The target is a DUF4325 domain-containing protein from Bacteroidaceae.

Target sequence: MNEMIKLYDLFGTEIRSRSNADVLREKILDCNISIIDLSQITFISRSFADELCNLSESENIKIYNAKGIVKNMLSIVSESRKNKRIRKTDNAEMKEFSDFKSLSNFLSTIS

Starting binder sequence: PFFFDRFFEEFDELPPDDYDFFLKMLKPMLENFLENPYSEEEIEEFERKALEKYNKFMRKIKAAQ

A model of the two together, with the target as the first chain:
């Protein structure tokens, strides 16, 4: 029994606030949704991504079709919730760049 | 009016100790941008904003030290 909700149908392409997560939670419980579909979503805020992770964990819901930057936002938020990490205090890489090419080269060297 | 503007707006709100999150978002934004066929105008605007937001964040970090 895999009831699905497509967030585009509820919120359009961009989802910003935690209050939208409250709307989604009510819908999930009322309709016994087990799958969230992120097709056509081009932006989610950090706070909404955090609430999606909360919902997924508490209601055992699968999240599908996150793409591009949205997928990256979800991955980064999910990882930060699971890991404690010693904050880097080394300032060796804290310099400004005068042009985009230099910035791009720098970003390509980090993981 | 570009789609990446929403993500850049989020960067303005980040505290200086969120440097790790900032870099982890900025890198894939660049990679996503390079993988897609954008107009010259879109390319120029993305490059200008990415550099601006990065340097602004570095100044935010330095001000907090």

All structures here, and all verdicts on whether a swap helps, harms or preserves binding, are computed rather than measured.

## Leu26Glu

Q: Leu26, in the binder's second helix, rests against target Leu107. Would the Leu26Glu variant be preferred over the starting design for engaging the target?

A: No, the starting design is predicted to bind far better and remains the current lead. Glu26 cannot be placed with confidence, so its contacts are unknown. A likely cause is the cost of putting a charged group against a hydrophobic side chain.

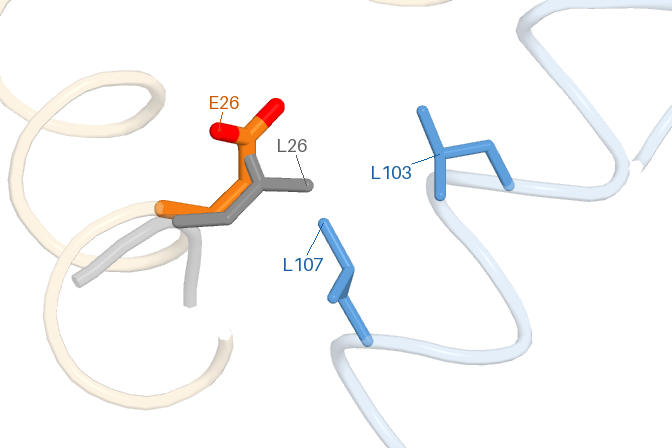
Leu26Glu, with the old side chain in gray, the new one in orange, and target Leu103 and Leu107 in blue. Here and below, any dashes link polar atoms that lie close in one sampled model; the text follows the consensus of the predictions, so the two can differ.

## Phe7Tyr and Lys62Arg

Q: Phe7, in the binder's first helix, touches target Phe43, Ile69 and Met73, while Lys62, in its third, only grazes target Met94 and Glu96. What do Phe7Tyr and Lys62Arg together do to the strength of the complex?

A: They are predicted to strengthen it, and both enter the current lead. Tyr7 keeps the ring's contacts and adds a hydrogen bond to the backbone of target Thr42. Arg62 hydrogen-bonds to the backbone of target Met94 and forms a salt bridge with Glu96. Elsewhere, binder Phe33 meets target Phe100, and binder Tyr54 loses its hydrogen bond to the backbone of target Lys95. The new polar contacts may explain the gain, but this variant cannot separate the swaps.

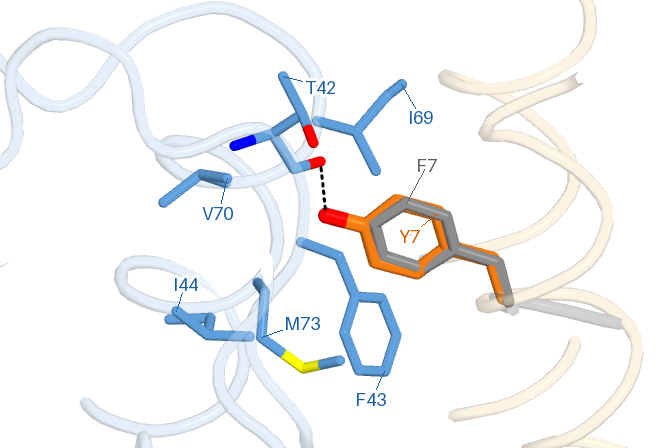
Phe7Tyr among target Thr42, Phe43, Ile69 and Met73.

## Pro28Ala

Q: Pro28, within the binder's second helix, lies against target Asn72. How is the thermodynamic favourability of binding affected by Pro28Ala?

A: It is predicted to go up, and Ala28 is carried forward. Alanine still touches Asn72. Binder Phe4 gains contact with target Ile69, while binder Glu9 and Phe33 let go of target Arg16 and Phe100, respectively. The benefit plausibly comes from a steadier helix, since alanine supplies the backbone hydrogen bond that proline cannot.

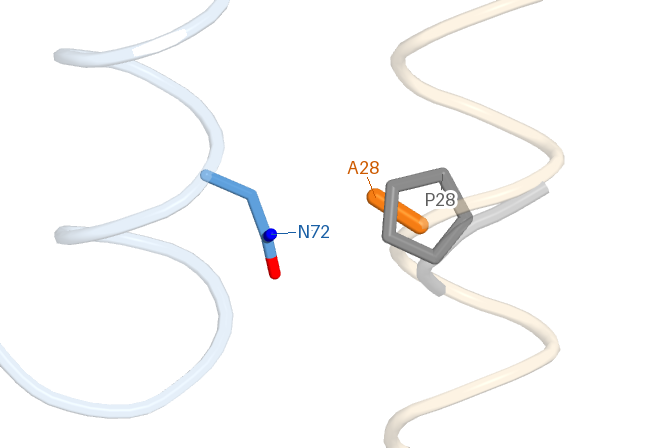
Pro28Ala beside target Asn72.

## Phe11Leu

Q: Phe11, in the binder's first helix, has no lasting contact with the target. Could Phe11Leu weaken the interaction?

A: Unlikely; predicted binding stays similar, and the current lead stands. Leu11 also stays clear of the target, which may explain the tolerance, although binder Tyr7 loses touch with target Met73, and binder Met29 with target Ile69.

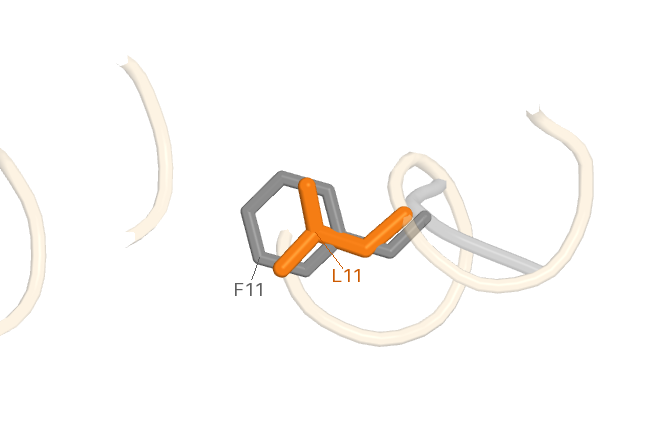
Phe11Leu, with no target residue near enough to show.

## Leu51Asp

Q: Leu51, in the binder's third helix, nestles against target Phe97, Asp99 and Leu103. Would the Leu51Asp variant be preferred over the current lead?

A: No, the current lead is predicted to bind far better. Asp51 touches target Phe100 and hydrogen-bonds to its backbone, but gives up leucine's contacts. Binder Arg59 and Ile61 also lose packing against the target. The hydrogen bond probably cannot repay the loss of hydrophobic contact and the placing of a negative charge near target Asp99.

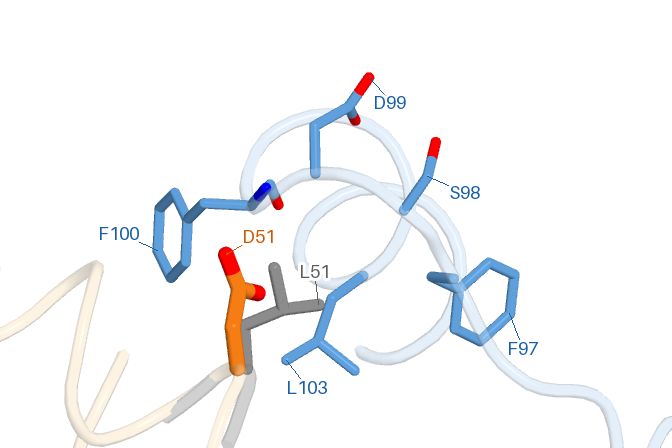
Leu51Asp with target Phe97, Asp99, Phe100 and Leu103.

## Leu51Val

Q: Starting again from binder Leu51 against target Phe97, Asp99 and Leu103, what does Leu51Val do to the strength of the complex?

A: Nothing notable is predicted, so leucine stays. Val51 keeps target Asp99 and Leu103 and trades Phe97 for Phe100. A somewhat smaller hydrophobic side chain apparently still covers enough of this patch.

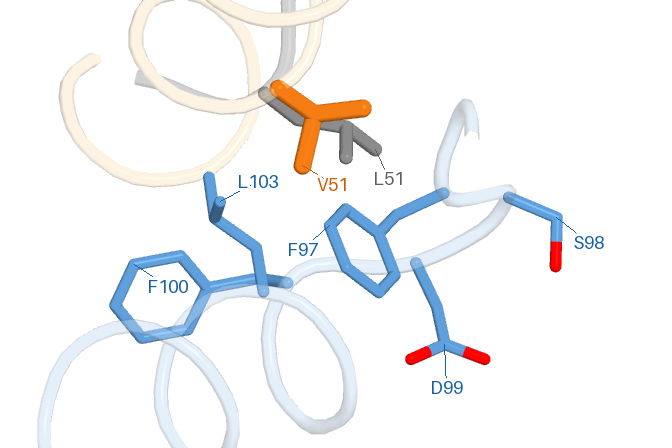
Leu51Val with target Phe97, Asp99, Phe100 and Leu103.

## Leu51Ala

Q: Leu51Ala leaves a methyl group where the binder's leucine meets target Phe97, Asp99 and Leu103. How is the favourability of binding affected?

A: It is predicted to fall steeply, and the swap is dropped. Ala51 only brushes target Leu103. Because alanine suits helices and adds no charge, the loss points to a need for nonpolar bulk here.

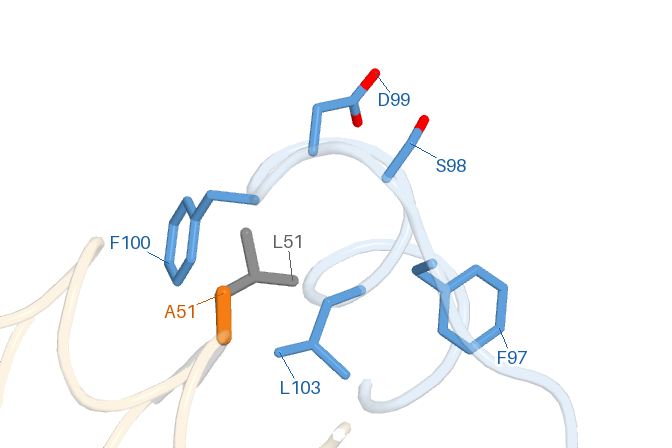
Leu51Ala with target Phe97, Asp99, Phe100 and Leu103.

## Phe3Glu and Leu51Phe

Q: Phe3, in the binder's opening loop, touches target Ile69, and binder Leu51 meets target Phe97, Asp99 and Leu103. Could Phe3Glu with Leu51Phe weaken the interaction?

A: Unlikely; it is expected to stay similar, and neither swap is kept. Glu3 has no settled partner, while Phe51 lies along target Phe97, Ser98 and Asp99. Other contacts shift: target Phe106, for example, meets binder Leu23 in place of Tyr54. Position 51 seems to accept a ring, though the swaps could be offsetting each other.

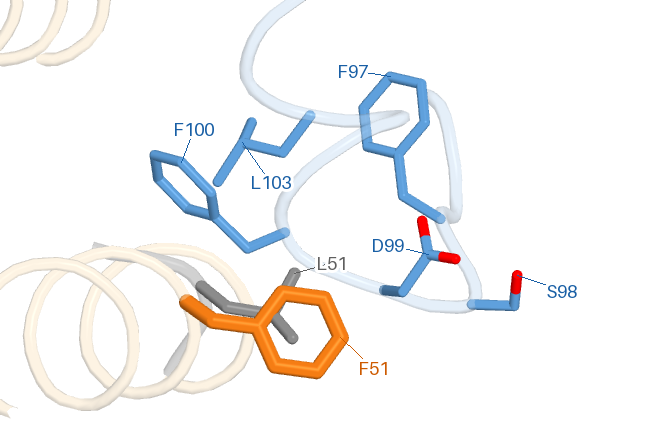
Leu51Phe with target Phe97, Ser98, Asp99, Phe100 and Leu103.

## Phe21Gln

Q: Phe21, in the binder's second helix, presses against target Arg46, Met73 and Ile76. Would the Phe21Gln variant be preferred for engaging the target?

A: No, the current lead has far better predicted binding. Gln21 merely skims target Arg46, Ile76, Val77 and Ser80. Binder Tyr7 loses its hydrogen bond to target Thr42, and binder Asp18 its salt bridge to target Arg46, though other salt bridges appear. A flexible polar amide is probably a poor substitute for the ring's broad nonpolar face.

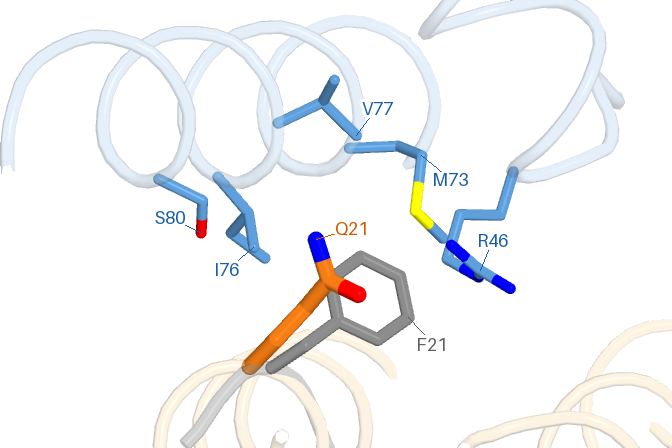
Phe21Gln among target Arg46, Met73, Ile76, Val77 and Ser80.

## Tyr38Phe

Q: Tyr38, in the loop between the binder's second and third helices, makes no persistent target contact. What does Tyr38Phe do to the strength of the complex?

A: Nothing notable, by prediction, and the current lead is unchanged. Phe38 does not engage the target either, so the missing hydroxyl presumably has no role at the interface.

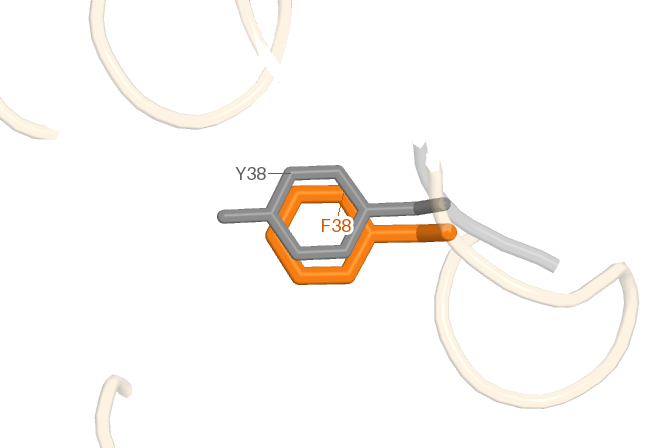
Tyr38Phe, with no target residue close enough to draw.

## Arg6Pro

Q: Arg6, early in the binder's first helix, touches target Glu14, Arg16 and Phe43, forming a salt bridge with Glu14. How does Arg6Pro affect the favourability of binding?

A: Computed favourability goes up, and Pro6 joins the current lead. Proline retains only the Phe43 contact, while binder Phe3 reaches target Thr42 and binder Phe33 regains target Phe100. Removing a positive charge beside target Arg16 may outweigh the lost salt bridge. Proline is also easier to accommodate near a helix's start than in its middle, and may stiffen this end.

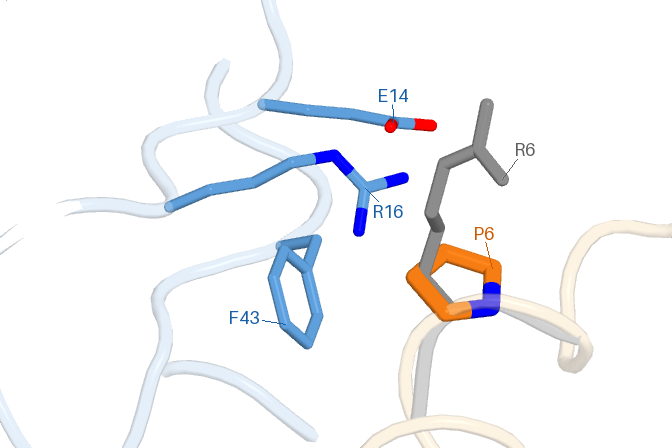
Arg6Pro beside target Glu14, Arg16 and Phe43.

## Phe21Asp

Q: Phe21Asp puts an acid where the binder's ring meets target Arg46, Met73 and Ile76. Could it weaken the interaction?

A: Yes, it is predicted to weaken it greatly, so Phe21 stays. Asp21 forms a salt bridge with target Arg46, hydrogen-bonds to Ser80 and touches Ile76, but misses Met73. Binder Met29 also loses target Ile69. As with glutamine, polar contacts seem unable to replace the ring's hydrophobic cover.

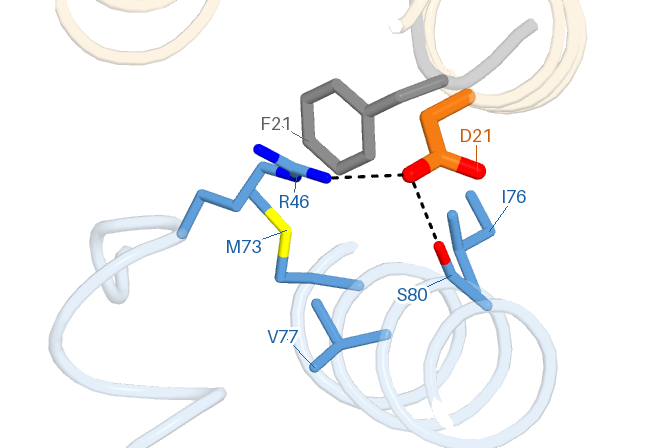
Phe21Asp among target Arg46, Met73, Ile76 and Ser80.

## Arg62Lys

Q: Binder Arg62 hydrogen-bonds to the backbone of target Met94 and pairs with Glu96. Would the Arg62Lys variant, which restores the original residue, be preferred over the current lead?

A: No; neither is predicted to bind better, and Arg62 remains. Lys62 touches target Met94 and keeps the Glu96 salt bridge, without the backbone hydrogen bond. This suggests that Phe7Tyr supplies most of the earlier joint gain, although the binder has changed elsewhere since then.

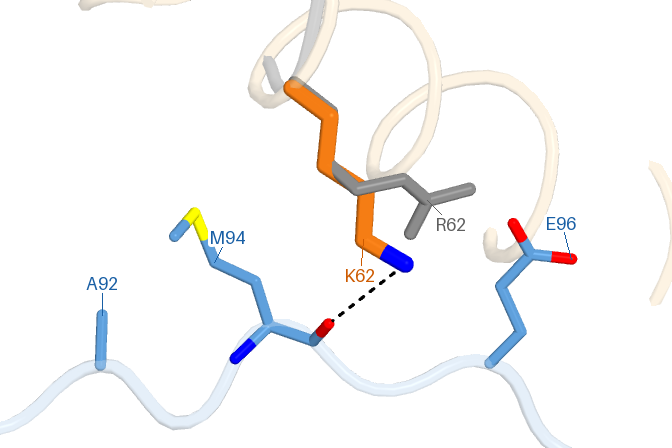
Arg62Lys near target Ala92, Met94 and Glu96.

## Glu47Gln

Q: Glu47, in the binder's third helix, leans on target Phe100. What does Glu47Gln do to the strength of the complex?

A: Modelled strength hardly changes, and the swap is not adopted. Gln47 leans on the same ring, so this contact probably depends more on the side chain's shape than on its charge.

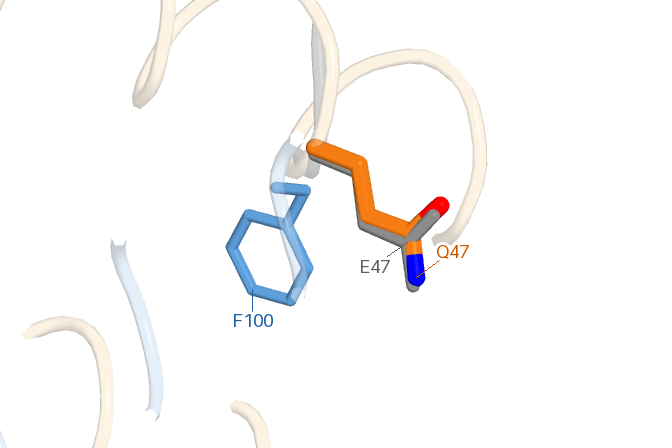
Glu47Gln beside target Phe100.

## Pro6Val and Asn32Ile

Q: Binder Pro6 touches target Phe43, and Asn32, in the binder's second helix, touches target Ile69. How is the favourability of binding affected by Pro6Val with Asn32Ile?

A: It is predicted to drop sharply, and both swaps are discarded. Val6 still meets target Phe43, and Ile32 meets target Gly68 and Ile69, so their own contacts do not explain the drop. Losses nearby may matter: binder Phe3 and Phe4 part from target Thr42 and Ile69, respectively, and binder Glu10 loses its hydrogen bond to the backbone of target Arg46. Neither swap can be blamed alone.

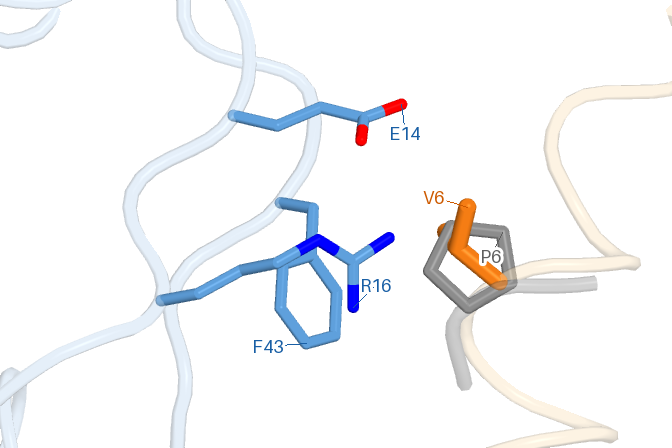
Pro6Val near target Glu14, Arg16 and Phe43.

## Arg59Phe

Q: Arg59, in the binder's third helix, lies against target Glu96 in a salt bridge. Could Arg59Phe weaken the interaction?

A: Unlikely; computed binding is about the same, and the current lead holds. Phe59 finds no stable partner. Binder Arg62 sits less snugly against target Glu96 but keeps its salt bridge, which may make the one from Arg59 dispensable.

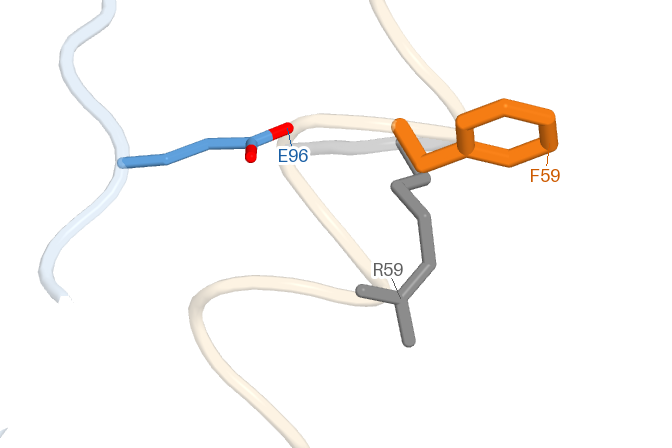
Arg59Phe near target Glu96.

## Leu14Val

Q: Leu14, in the loop after the binder's first helix, just reaches target Arg46. Would the Leu14Val variant be preferred over the current lead?

A: No; their predicted binding is alike, so Leu14 stays. Val14 makes no sustained target contact, while binder Glu10 picks up target Phe43. Leucine's glancing contact probably contributes little.

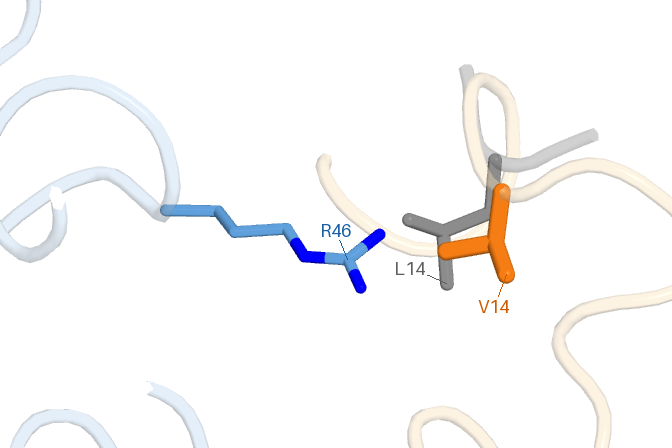
Leu14Val near target Arg46.

## Asp17Asn

Q: Asp17, in the same binder loop, has no regular partner on the target. What does Asp17Asn do to the strength of the complex?

A: Nothing notable is predicted, and Asp17 is retained. Asn17 is equally unengaged, so the charge here seems unimportant. Binder Asp20 gains contact with target Ile86 and a hydrogen bond to the backbone of Arg87, without evident benefit.

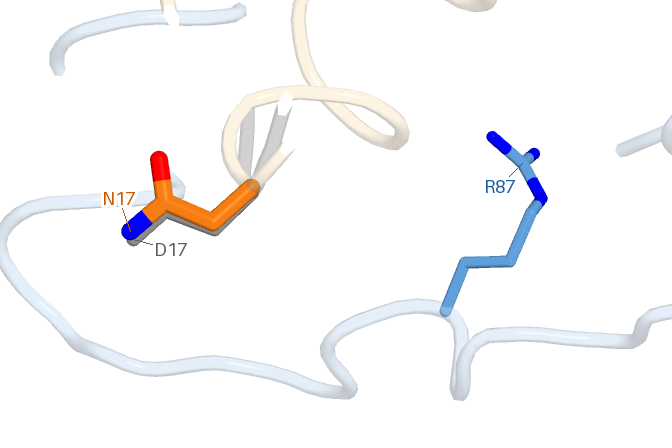
Asp17Asn near target Arg87.

## The resulting design

The best design overall carries Arg6Pro, Phe7Tyr, Pro28Ala and Lys62Arg. It is predicted to bind far better than the start, with a confidently modelled interface.

Final binder sequence: PFFFDPYFEEFDELPPDDYDFFLKMLKAMLENFLENPYSEEEIEEFERKALEKYNKFMRKIRAAQ

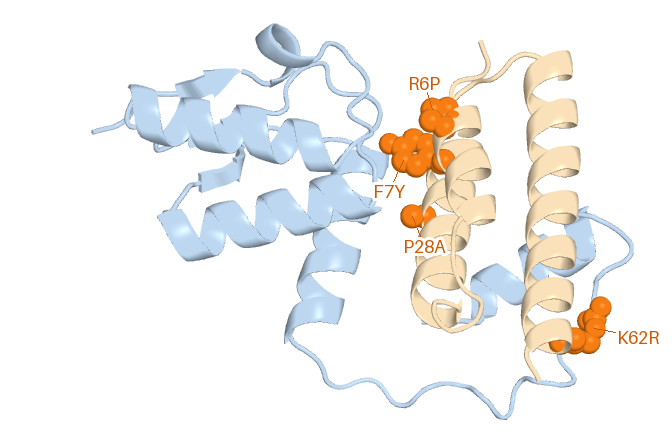
The whole final complex, with the target in pale blue, the binder in pale orange and the side chains that differ from the start as orange spheres.

## What this target wants

The predictions favor hydrophobic cover over two target regions. Around target Phe43, Ile69, Met73 and Ile76, they favor phenylalanine at binder position 21 and, probably, tyrosine at 7, which adds a hydrogen bond while keeping the ring's contacts. Around target Phe97, Phe100, Leu103 and Leu107, they favor leucine at binder position 26 and a nonpolar side chain larger than alanine at 51. Leucine and valine both serve at 51, and phenylalanine may too.

Within the binder's helices, they prefer alanine to proline at 28, but proline to arginine at 6, near target Arg16. Pro6 and Asn32 are best kept, since replacing them together is costly. Binder positions 11, 14, 17, 38, 47, 59 and 62 tolerate the single swaps tried.

Above all, the predictions warn against trading the binder's hydrophobic side chains at 21, 26 or 51 for polar or acidic ones, even where the replacement gains a hydrogen bond or salt bridge.